# Antibody Fv variants against PaaI

The target was the bacterial aromatic compound degradation protein PaaI.

Target sequence: MTDTAATEMIHGLVPLSVTLGITADAAGPDEVVLSLDWAESLTTGGGVLHGGIVMALADTSGAVCAFLNLPEGAGGTTTIESKTNFFAATRSGTVKAHSRPLHVGRRVIVVETEIRGDNGKLAAKTIQSQAVL

Starting Fv, numbered sequentially along each chain (H: heavy, L: light, with target residues unprefixed): VH: EVQLVQSGAEVKKPGESLKISCKGSGYKFYAARIGWVRQMPGKGLEWMGLIMIYNSKTEYSPSFQGQVTISADKSITTAYLQWSSLKASDTAMYYCARAVGMLFFVLDSWGQGTLVTVSS VL: DIVMTQTPLSSPVTLGQPASISCRSSQSLELLNGGSALSWLQQRPGQPPRLLIYEASTRFSGVPDRFSGSGAGTDFTLKISRVEAEDVGVYYCMQDKVVPLTFGGGTKVEIK

The predicted pose of the binder on its target:
């Protein structure tokens, strides 16, 4: 179910999320859940959702999760690294990114994001590290 | 086009309460952080604090902690600066300013200012 | 708190000539990503401040290219290559590395 306030926040923080049609189901310090619909324009030549699009969804979700976990007095975050493992192709429907913090430090926040399709199966998993600026 | 429109000038007496407003338009309000800056007559700029609109989390300069309250009404895209008991030393121009994005507190848009005069 | 020191306090300039404003911070403004948490603001007479430069050297949208910022660490400079009448006002540096955000004392640019 789309969270209108969270979606507005994501769209304002990350203009790419508007371009890709990303919406938010939830956004808080314990969890960020974003959705992206499969579309022909977002695929490889074989109708599979492009791996780079999956990575963009995961990066957006994880970066916002880190941002919502900023320690007091910090101004922002930036990505140090992000790694995605792909387990299944997406050929239709909606993918959801579920991000949760793994470590919240003064200088570094580590976020885990699971990407799942409509059938609930894990399609990809991302671990990313965010610098606290 | 981003705009921050502040409430009008105020003339008050010591001990009175006051709430001034900063209404935003032209941007995603939930994505913003709104800060307040004081400029005493003939003086420079002082950062007072901010509110992160999405979660209503506030941070205050130590000089202003306990002296003012920063809040927002998200339904009308408005941030507020509030005193429970004004002092003559609160006479100043007050600006709101916004930052959007996940990097730095860059204050890229400013309101027109609200002049507050506190005198007996 | 990071103290921001501006010089000069006043810069009378002949129309069309350059102006240069210095800002020194009491601590390094370098961020972990290598950027600098330093902005320059202009306040024309009777107007609110407006953003000119952020991240030490990046011009904000709509700011004329006669304004340029440079510097790193603790030393920063704003230059106006050819001062125009509309450039009269007070210029402030501001750091956004740590809370509380702090400003320099201001530099008044005026036409002599």
């Amino acid at each position: 179910m789309t969270d209108t306030a969270a979606t507005e926040m994501i769209h304002g923080l990350v203009p790419l999320s508007v371009t890709l049609g990303i919406t938010a189901d939830a956004a808080g310090p314990d969890e960020v859940v974003l959705s992206l619909d499969w579309a022909e324009s977002l695929t490889t030549g074989g109708g599979v959702l492009h791996g780079g699009i999956v990575m963009a969804l995961a990066d957006t979700s994880g970066a916002v999760c880190a941002f919502l976990n900023l320690p007091e007095g910090a101004g922002g975050t930036t990505t140090i690294e992000s790694k995605t493992n792909f387990f299944a192709a997406t050929r239709s429907g909606t993918v959801k990114a579920h991000s949760r913090p793994l470590h919240v430090g003064r200088r570094v926040i580590v976020v885990e994001t699971e990407i799942r399709g409509d059938n609930g199966k894990l399609a990809a998993k991302t671990i990313q590290s965010q610098a606290v600026l | 086009e981003v705009q921050l429109v502040q409430s009008g000038a105020e003339v008050k007496k010591p001990g009175e309460s006051l709430k001034i407003s900063c209404k935003g338009s032209g941007y995603k309000f939930y994505a913003a952080r709104i800060g307040w800056v004081r400029q005493m007559p003939g003086k420079g700029l002082e950062w007072m604090g901010l509110i992160m609109i999405y979660n209503s989390k506030t941070e205050y300069s130590p000089s202003f902690q306990g002296q003012v309250t920063i809040s927002a009404d998200k339904s009308i895209t408005t941030a507020y600066l509030q005193w429970s008991s004004l002092k003559a030393s609160d006479t100043a121009m007050y600006y709101c300013a916004r930052a959007v994005g996940m990097l730095f507190f860059v204050l890229d848009s400013w309101g027109q200012g609200t002049l507050v005069t506190v005198s007996s | 708190d990071i103290v921001m020191t501006q010089t000069p306090l006043s810069s009378p300039v002949t129309l069309g000539q350059p102006a240069s404003i210095s800002c020194r911070s009491s601590q390094s403004l370098e961020l972990l990503n290598g950027g600098s948490a330093l902005s320059w603001l202009q306040q024309r007479p009777g107007q609110p401040p407006r953003l000119l430069i952020y991240e030490a050297s990046t011009r904000f949208s709509g700011v004329p290219d006669r304004f340029s910022g440079s510097g790193a660490g603790t030393d920063f400079t704003l230059k106006i290559s050819r001062v125009e009448a509309e450039d009269v006002g007070v210029y402030y540096c501001m750091q956004d590395k740590v809370v509380p955000l702090t400003f320099g004392g201001g530099t008044k640019v005026e036409i002599k």

All structures and binding changes here were computed from predicted interfaces, and none was measured.

## 1. H:R33W

H:R33, in CDR-H1, lay against F67 and hydrogen-bonded to the backbone of G75. H:R33W made predicted binding weaker than in the starting design, which remained the running best.

The tryptophan only grazed F67 and lost the hydrogen bond, although L:L32 picked up L133. A rigid, neutral ring was probably a poor replacement for a flexible, positively charged side chain beside this target loop.

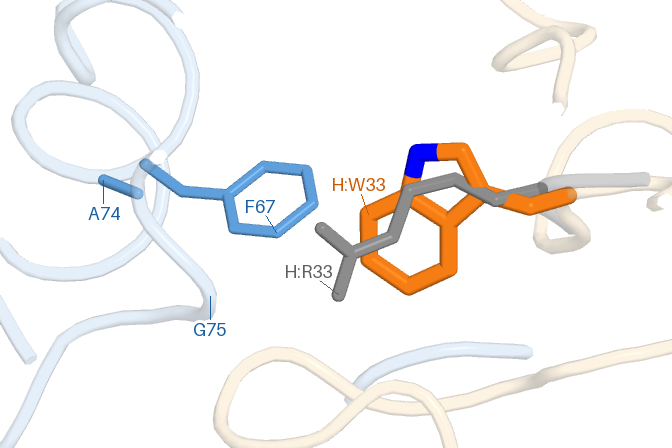
H:R33W beside F67, A74 and G75, with the old side chain in gray, the new one in orange and target residues in blue. Each close-up shows one of several predicted models, with close polar atoms joined by dashes; the text follows the consensus of the predictions, so the two can differ.

## 2. H:K28N + H:R33Q

In CDR-H1, H:K28 rested on the helical residues E8 and G12, while H:R33 spanned F67 and G75. The H:K28N + H:R33Q variant was predicted to bind far less tightly than the running best and was dropped.

The complex could not be modelled reliably, so there were no new contacts to interpret. Both substitutions replaced a long cationic side chain with a shorter neutral amide, and either or both could have caused the loss.

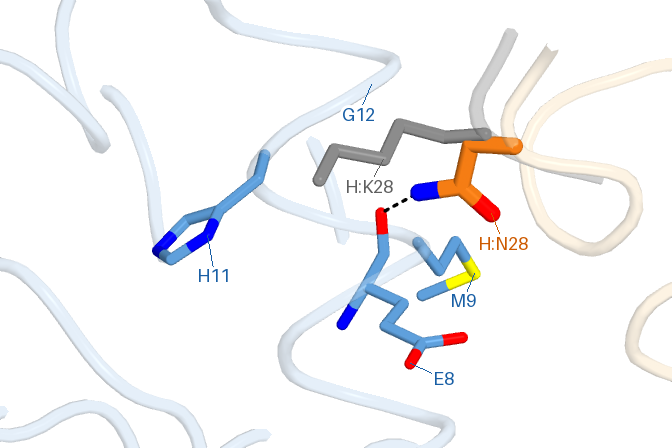
H:K28N with target residues E8, M9, H11 and G12.

## 3. H:Y30L + H:V100H

H:Y30 in CDR-H1 covered A5, E8 and M9, and H:V100 in CDR-H3 scarcely reached G12. Once the binder acquired H:Y30L + H:V100H, the modelled complex was more stable, and this variant became the running best.

The leucine kept A5 and E8, the histidine hydrogen-bonded to the G12 backbone, and H:F105 settled against A74. A polar bond that valine's side chain could not make was a plausible source of the gain, but the step did not separate the two substitutions.

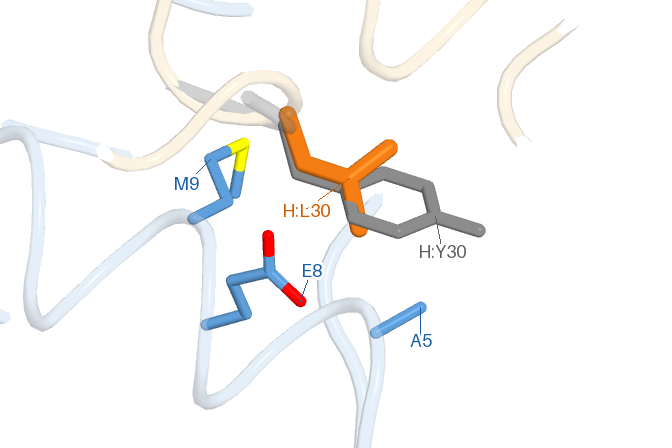
H:Y30L with target residues A5, E8 and M9.

## 4. L:N33G

L:N33, in CDR-L1, sat against T78 and the terminal residue L133. L:N33G was expected to leave binding about as it was, and it was not carried forward.

Glycine made only faint contact with either residue, and H:L103 also lost its packing against T78. These contacts apparently contributed little, or a more flexible loop made up for them.

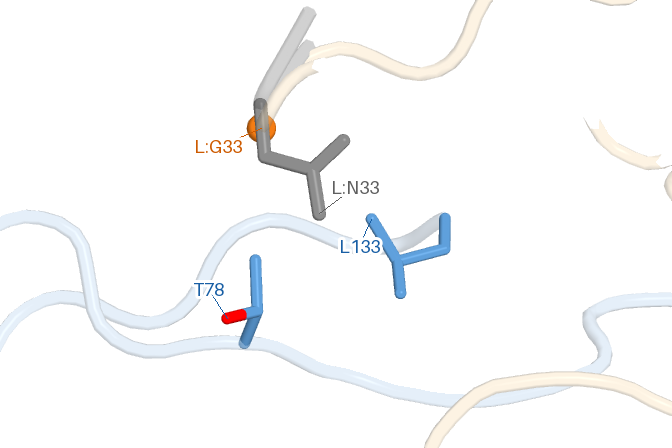
L:N33G with target residues T78 and L133.

## 5. H:L30R + H:F105N

H:L30 touched A5 and E8, and H:F105 in CDR-H3 lay over the loop residues A74 and G75. In a word, the prediction for H:L30R + H:F105N was worse, so the running best stood.

The arginine contacted A5, E8 and M9 and formed a salt bridge with E8. Elsewhere, H:Y54 gained L68 and H:H100 packed against G12, but H:N105 barely met G75. Losing the ring's cover of the loop may have outweighed these additions, or the salt bridge may not have repaid the cost of stripping water from its charges.

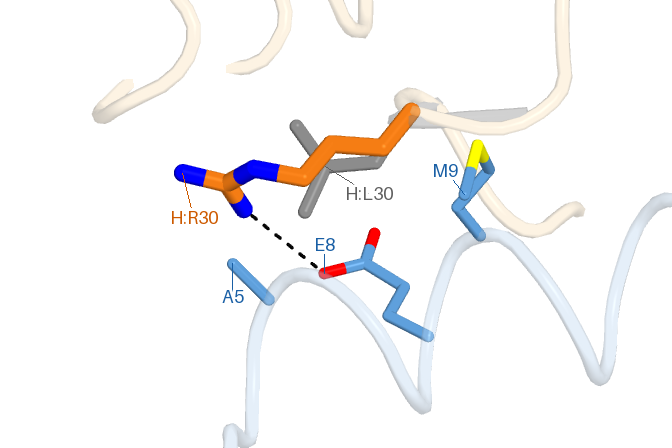
H:L30R with target residues A5, E8 and M9.

## 6. H:Y54H

H:Y54, in CDR-H2, fitted among A5, A6, M9 and A27 and hydrogen-bonded to the A27 backbone. With H:Y54H introduced, the computed affinity fell sharply, and the substitution was discarded.

Histidine touched M9 and L68 but lost all three alanines and the hydrogen bond. H:R33 also let go of F67 and G75, H:L103 left T78, and H:E59 came near the like-charged E72, while H:F104 gained F67. The smaller ring probably could not reach from the target helix to the strand at A27, allowing the wider interface to shift.

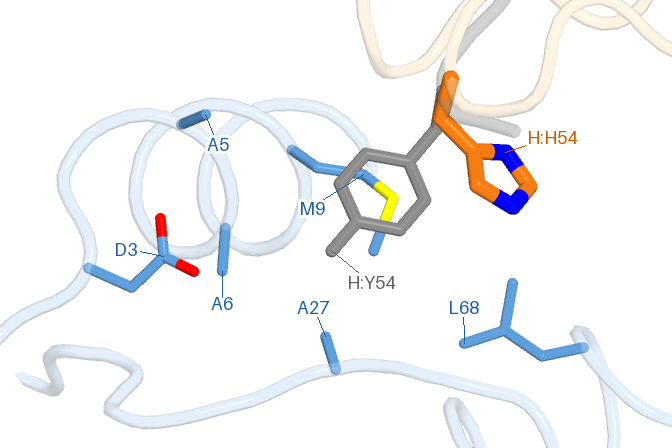
H:Y54H with target residues D3, A5, A6, M9, A27 and L68.

## 7. H:M52V + H:Y54I + H:H100V

H:M52 in CDR-H2 leaned on F67, H:Y54 joined A5, A6 and M9 to A27, and H:H100 bonded to the G12 backbone. H:M52V + H:Y54I + H:H100V made predicted binding much weaker, and none of the three was kept.

No dependable binding geometry emerged. The short, branched replacements could make neither of the side-chain hydrogen bonds. Step 6 made the missing tyrosine a likely contributor, though its share here was unknown.

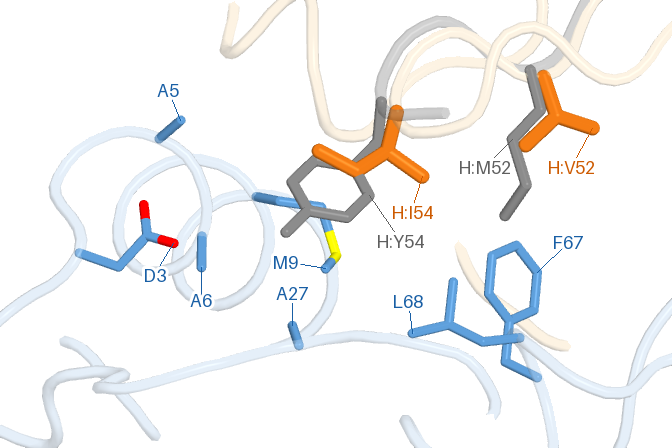
H:Y54I + H:M52V with target residues D3, A5, A6, M9, A27, F67 and L68.

## 8. H:M52F

The only packing partner of H:M52 was F67. The H:M52F variant was predicted to bind more tightly than the running best and took its place.

Phenylalanine retained F67 and added M9, bridging two helical parts of the target. Because it was the sole substitution, the gain belonged to this position. The broad, rigid ring probably filled the hydrophobic space more fully than methionine had.

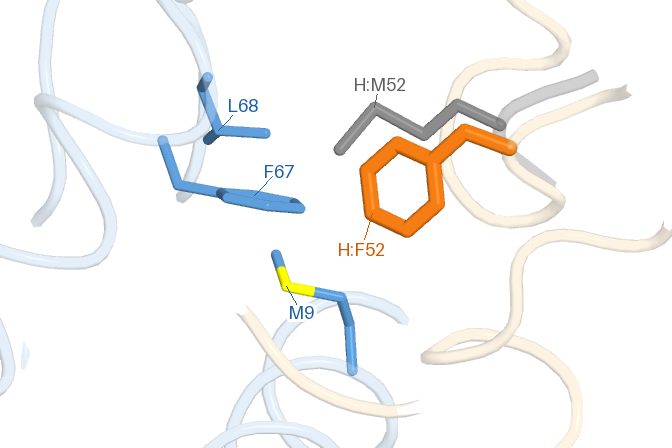
H:M52F with target residues M9, F67 and L68.

## 9. H:L30V + H:F52Y

In the new running best, H:L30 contacted A5, E8 and M9 and bonded to E8 through its backbone, while H:F52 touched M9 and F67. With the binder carrying H:L30V + H:F52Y, the modelled complex was far less stable, and the pair was rejected.

Valine lost A5, tyrosine lost M9, and the backbone bonds to E8 from both H:30 and H:F29 disappeared. H:K57 gained a hydrogen bond to the L70 backbone. The beta-branched valine may have displaced CDR-H1, or the added hydroxyl may have suited the nonpolar site poorly.

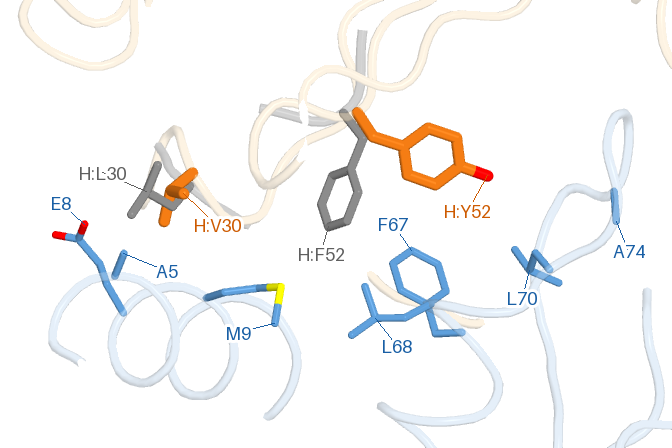
H:L30V + H:F52Y with target residues A5, E8, M9, F67, L68, L70 and A74.

## 10. H:N55L

H:N55, in CDR-H2, only brushed L68. H:N55L was expected to leave binding essentially unchanged, so the running best stayed.

Leucine packed against L68, a natural hydrophobic pairing, while H:F52 exchanged M9 for L68. The packing may have been redistributed with little net gain.

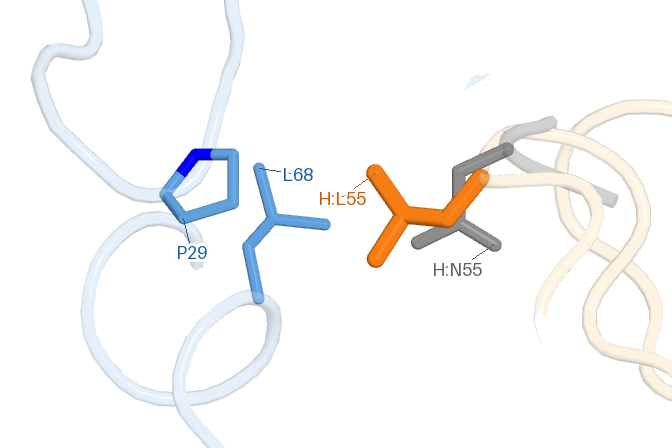
H:N55L with target residues P29 and L68.

## 11. H:L103V

H:L103, in CDR-H3, made glancing contacts with G75, G76, T77, T78 and L133. The one-word prediction for H:L103V was neutral, and leucine was retained.

Valine sat more firmly against L133. This loosely fitted site seemed to accept either aliphatic side chain.

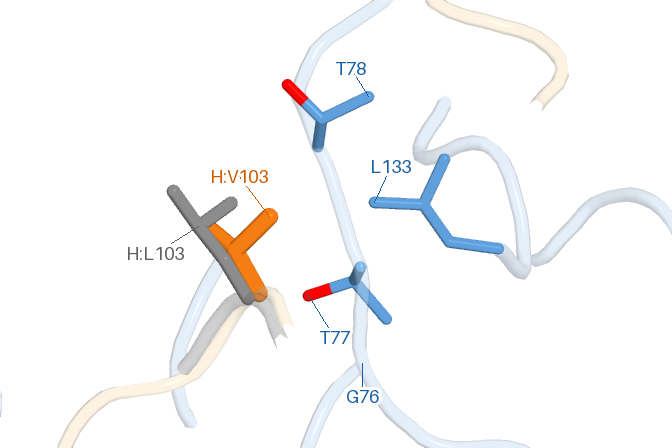
H:L103V with target residues G76, T77, T78 and L133.

## 12. H:R33K + H:F105L

H:R33 still engaged F67 and the G75 backbone, and H:F105 covered A74 and G75. With H:R33K + H:F105L introduced, the predicted affinity held roughly steady, and the pair was not adopted.

Lysine only skimmed F67 and G75, without the hydrogen bond, and leucine kept G75 alone. Both preserved the general chemistry of the old residues. Set beside step 1, this suggested that positive charge or flexibility at H:33 mattered more than the particular bond, although the contacts revealed no charged partner.

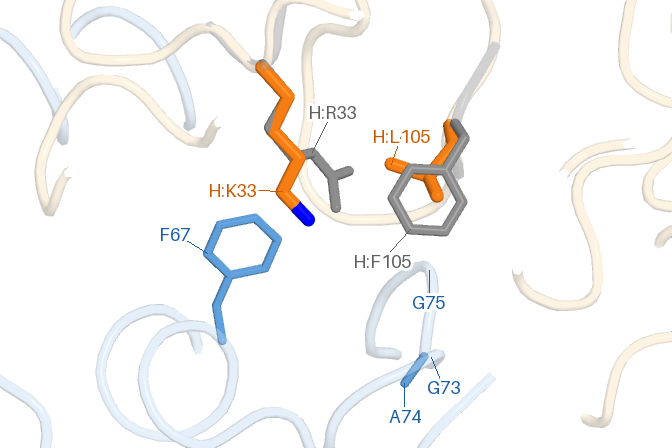
H:F105L + H:R33K with target residues F67, G73, A74 and G75.

## 13. H:N55L + H:F104N + L:G34L

H:N55 lay at the edge of L68, H:F104 in CDR-H3 rested on L133, and L:G34 in CDR-L1 had no consistent target contact. H:N55L + H:F104N + L:G34L made predicted binding stronger, and all three entered the running best.

H:L55 met L68, L:L34 reached T78, and H:N104 was left with a marginal contact to G75. H:F52 again traded M9 for L68, and L:L32 lost A131. Since H:N55L alone had been neutral, the gain probably involved one or both of the others. New packing against the strand at T78 was a reasonable candidate, but it was not isolated.

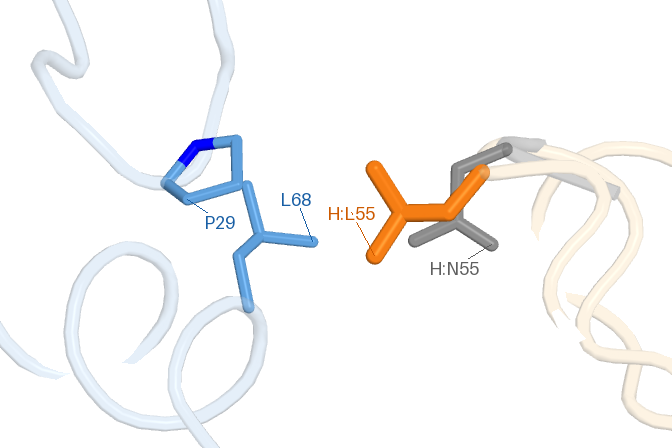
H:N55L with target residues P29 and L68.

## 14. H:R33I + H:N104S

H:R33 held F67 and the G75 backbone, while H:N104 hardly touched G75. The H:R33I + H:N104S variant was predicted to bind much less tightly than the running best and was set aside.

Isoleucine made no lasting target contact. Serine formed a backbone-to-backbone hydrogen bond with G75, and L:L34 gained L133. Removal of the long cationic side chain was the likelier cause of the loss, in line with the other neutral residues tried at H:33.

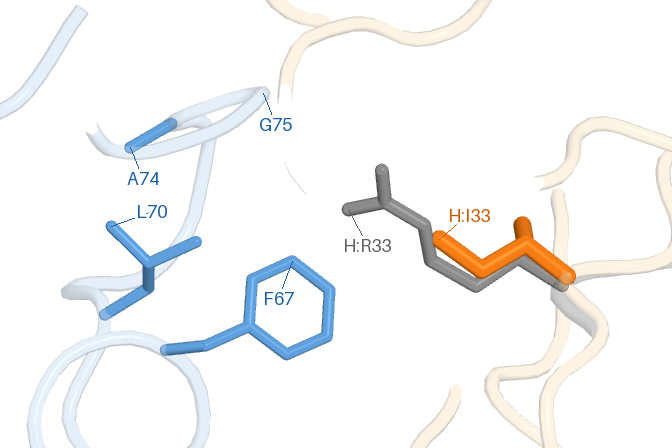
H:R33I with target residues F67, L70, A74 and G75.

## The resulting design

The best design overall came from step 13 and carried H:Y30L + H:M52F + H:N55L + H:V100H + H:F104N + L:G34L. It was predicted to bind far better than the start, with a confidently modelled interface.

Final sequence: VH: EVQLVQSGAEVKKPGESLKISCKGSGYKFLAARIGWVRQMPGKGLEWMGLIFIYLSKTEYSPSFQGQVTISADKSITTAYLQWSSLKASDTAMYYCARAHGMLNFVLDSWGQGTLVTVSS VL: DIVMTQTPLSSPVTLGQPASISCRSSQSLELLNLGSALSWLQQRPGQPPRLLIYEASTRFSGVPDRFSGSGAGTDFTLKISRVEAEDVGVYYCMQDKVVPLTFGGGTKVEIK

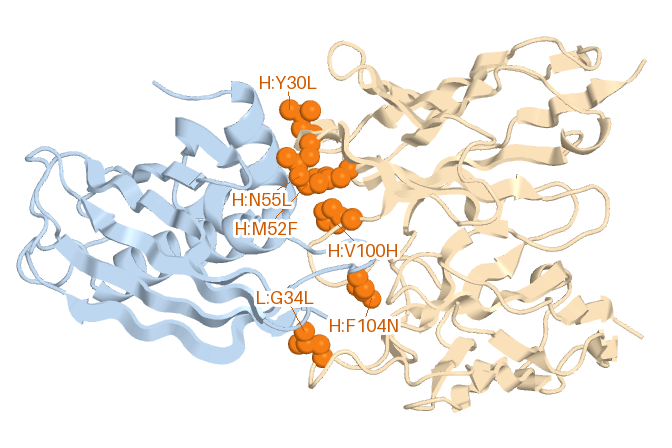
The whole final complex, with the target in pale blue, the binder in pale orange and side chains that differ from the start as orange spheres.

## What the predictions favored

The predictions favored hydrophobic coverage of the helical surface around M9, F67 and L68, together with hydrogen bonds to the target backbone. The clearest preferences were tyrosine at H:54, reaching A27, phenylalanine at H:52, against F67, and a long cationic side chain at H:33. Arginine served there, and lysine was tolerated alongside H:F105L.

Leucine at H:30 with histidine at H:100 was favored as a pair, although the histidine's bond to G12 was not evident in the final model. Leucines at H:55 and L:34 with asparagine at H:104 were likewise supported only as a group. H:A31 sat against M9, G12 and L13, while H:M102 contacted L13, A63, V64 and F67 and paired with the T77 backbone. Both looked central, but neither was varied. L:33 and H:103 tolerated the smaller residues tried.

The predictions argued against histidine at H:54 and against every variant with a neutral residue at H:33. They also disfavored H:L30R + H:F105N, H:L30V + H:F52Y and H:M52V + H:Y54I + H:H100V as combinations. A new salt bridge or hydrogen bond did not rescue the variants that gave up established packing in steps 5, 9 and 14, so the favored course was to preserve the aromatic core and the charge at H:33 while varying the edges.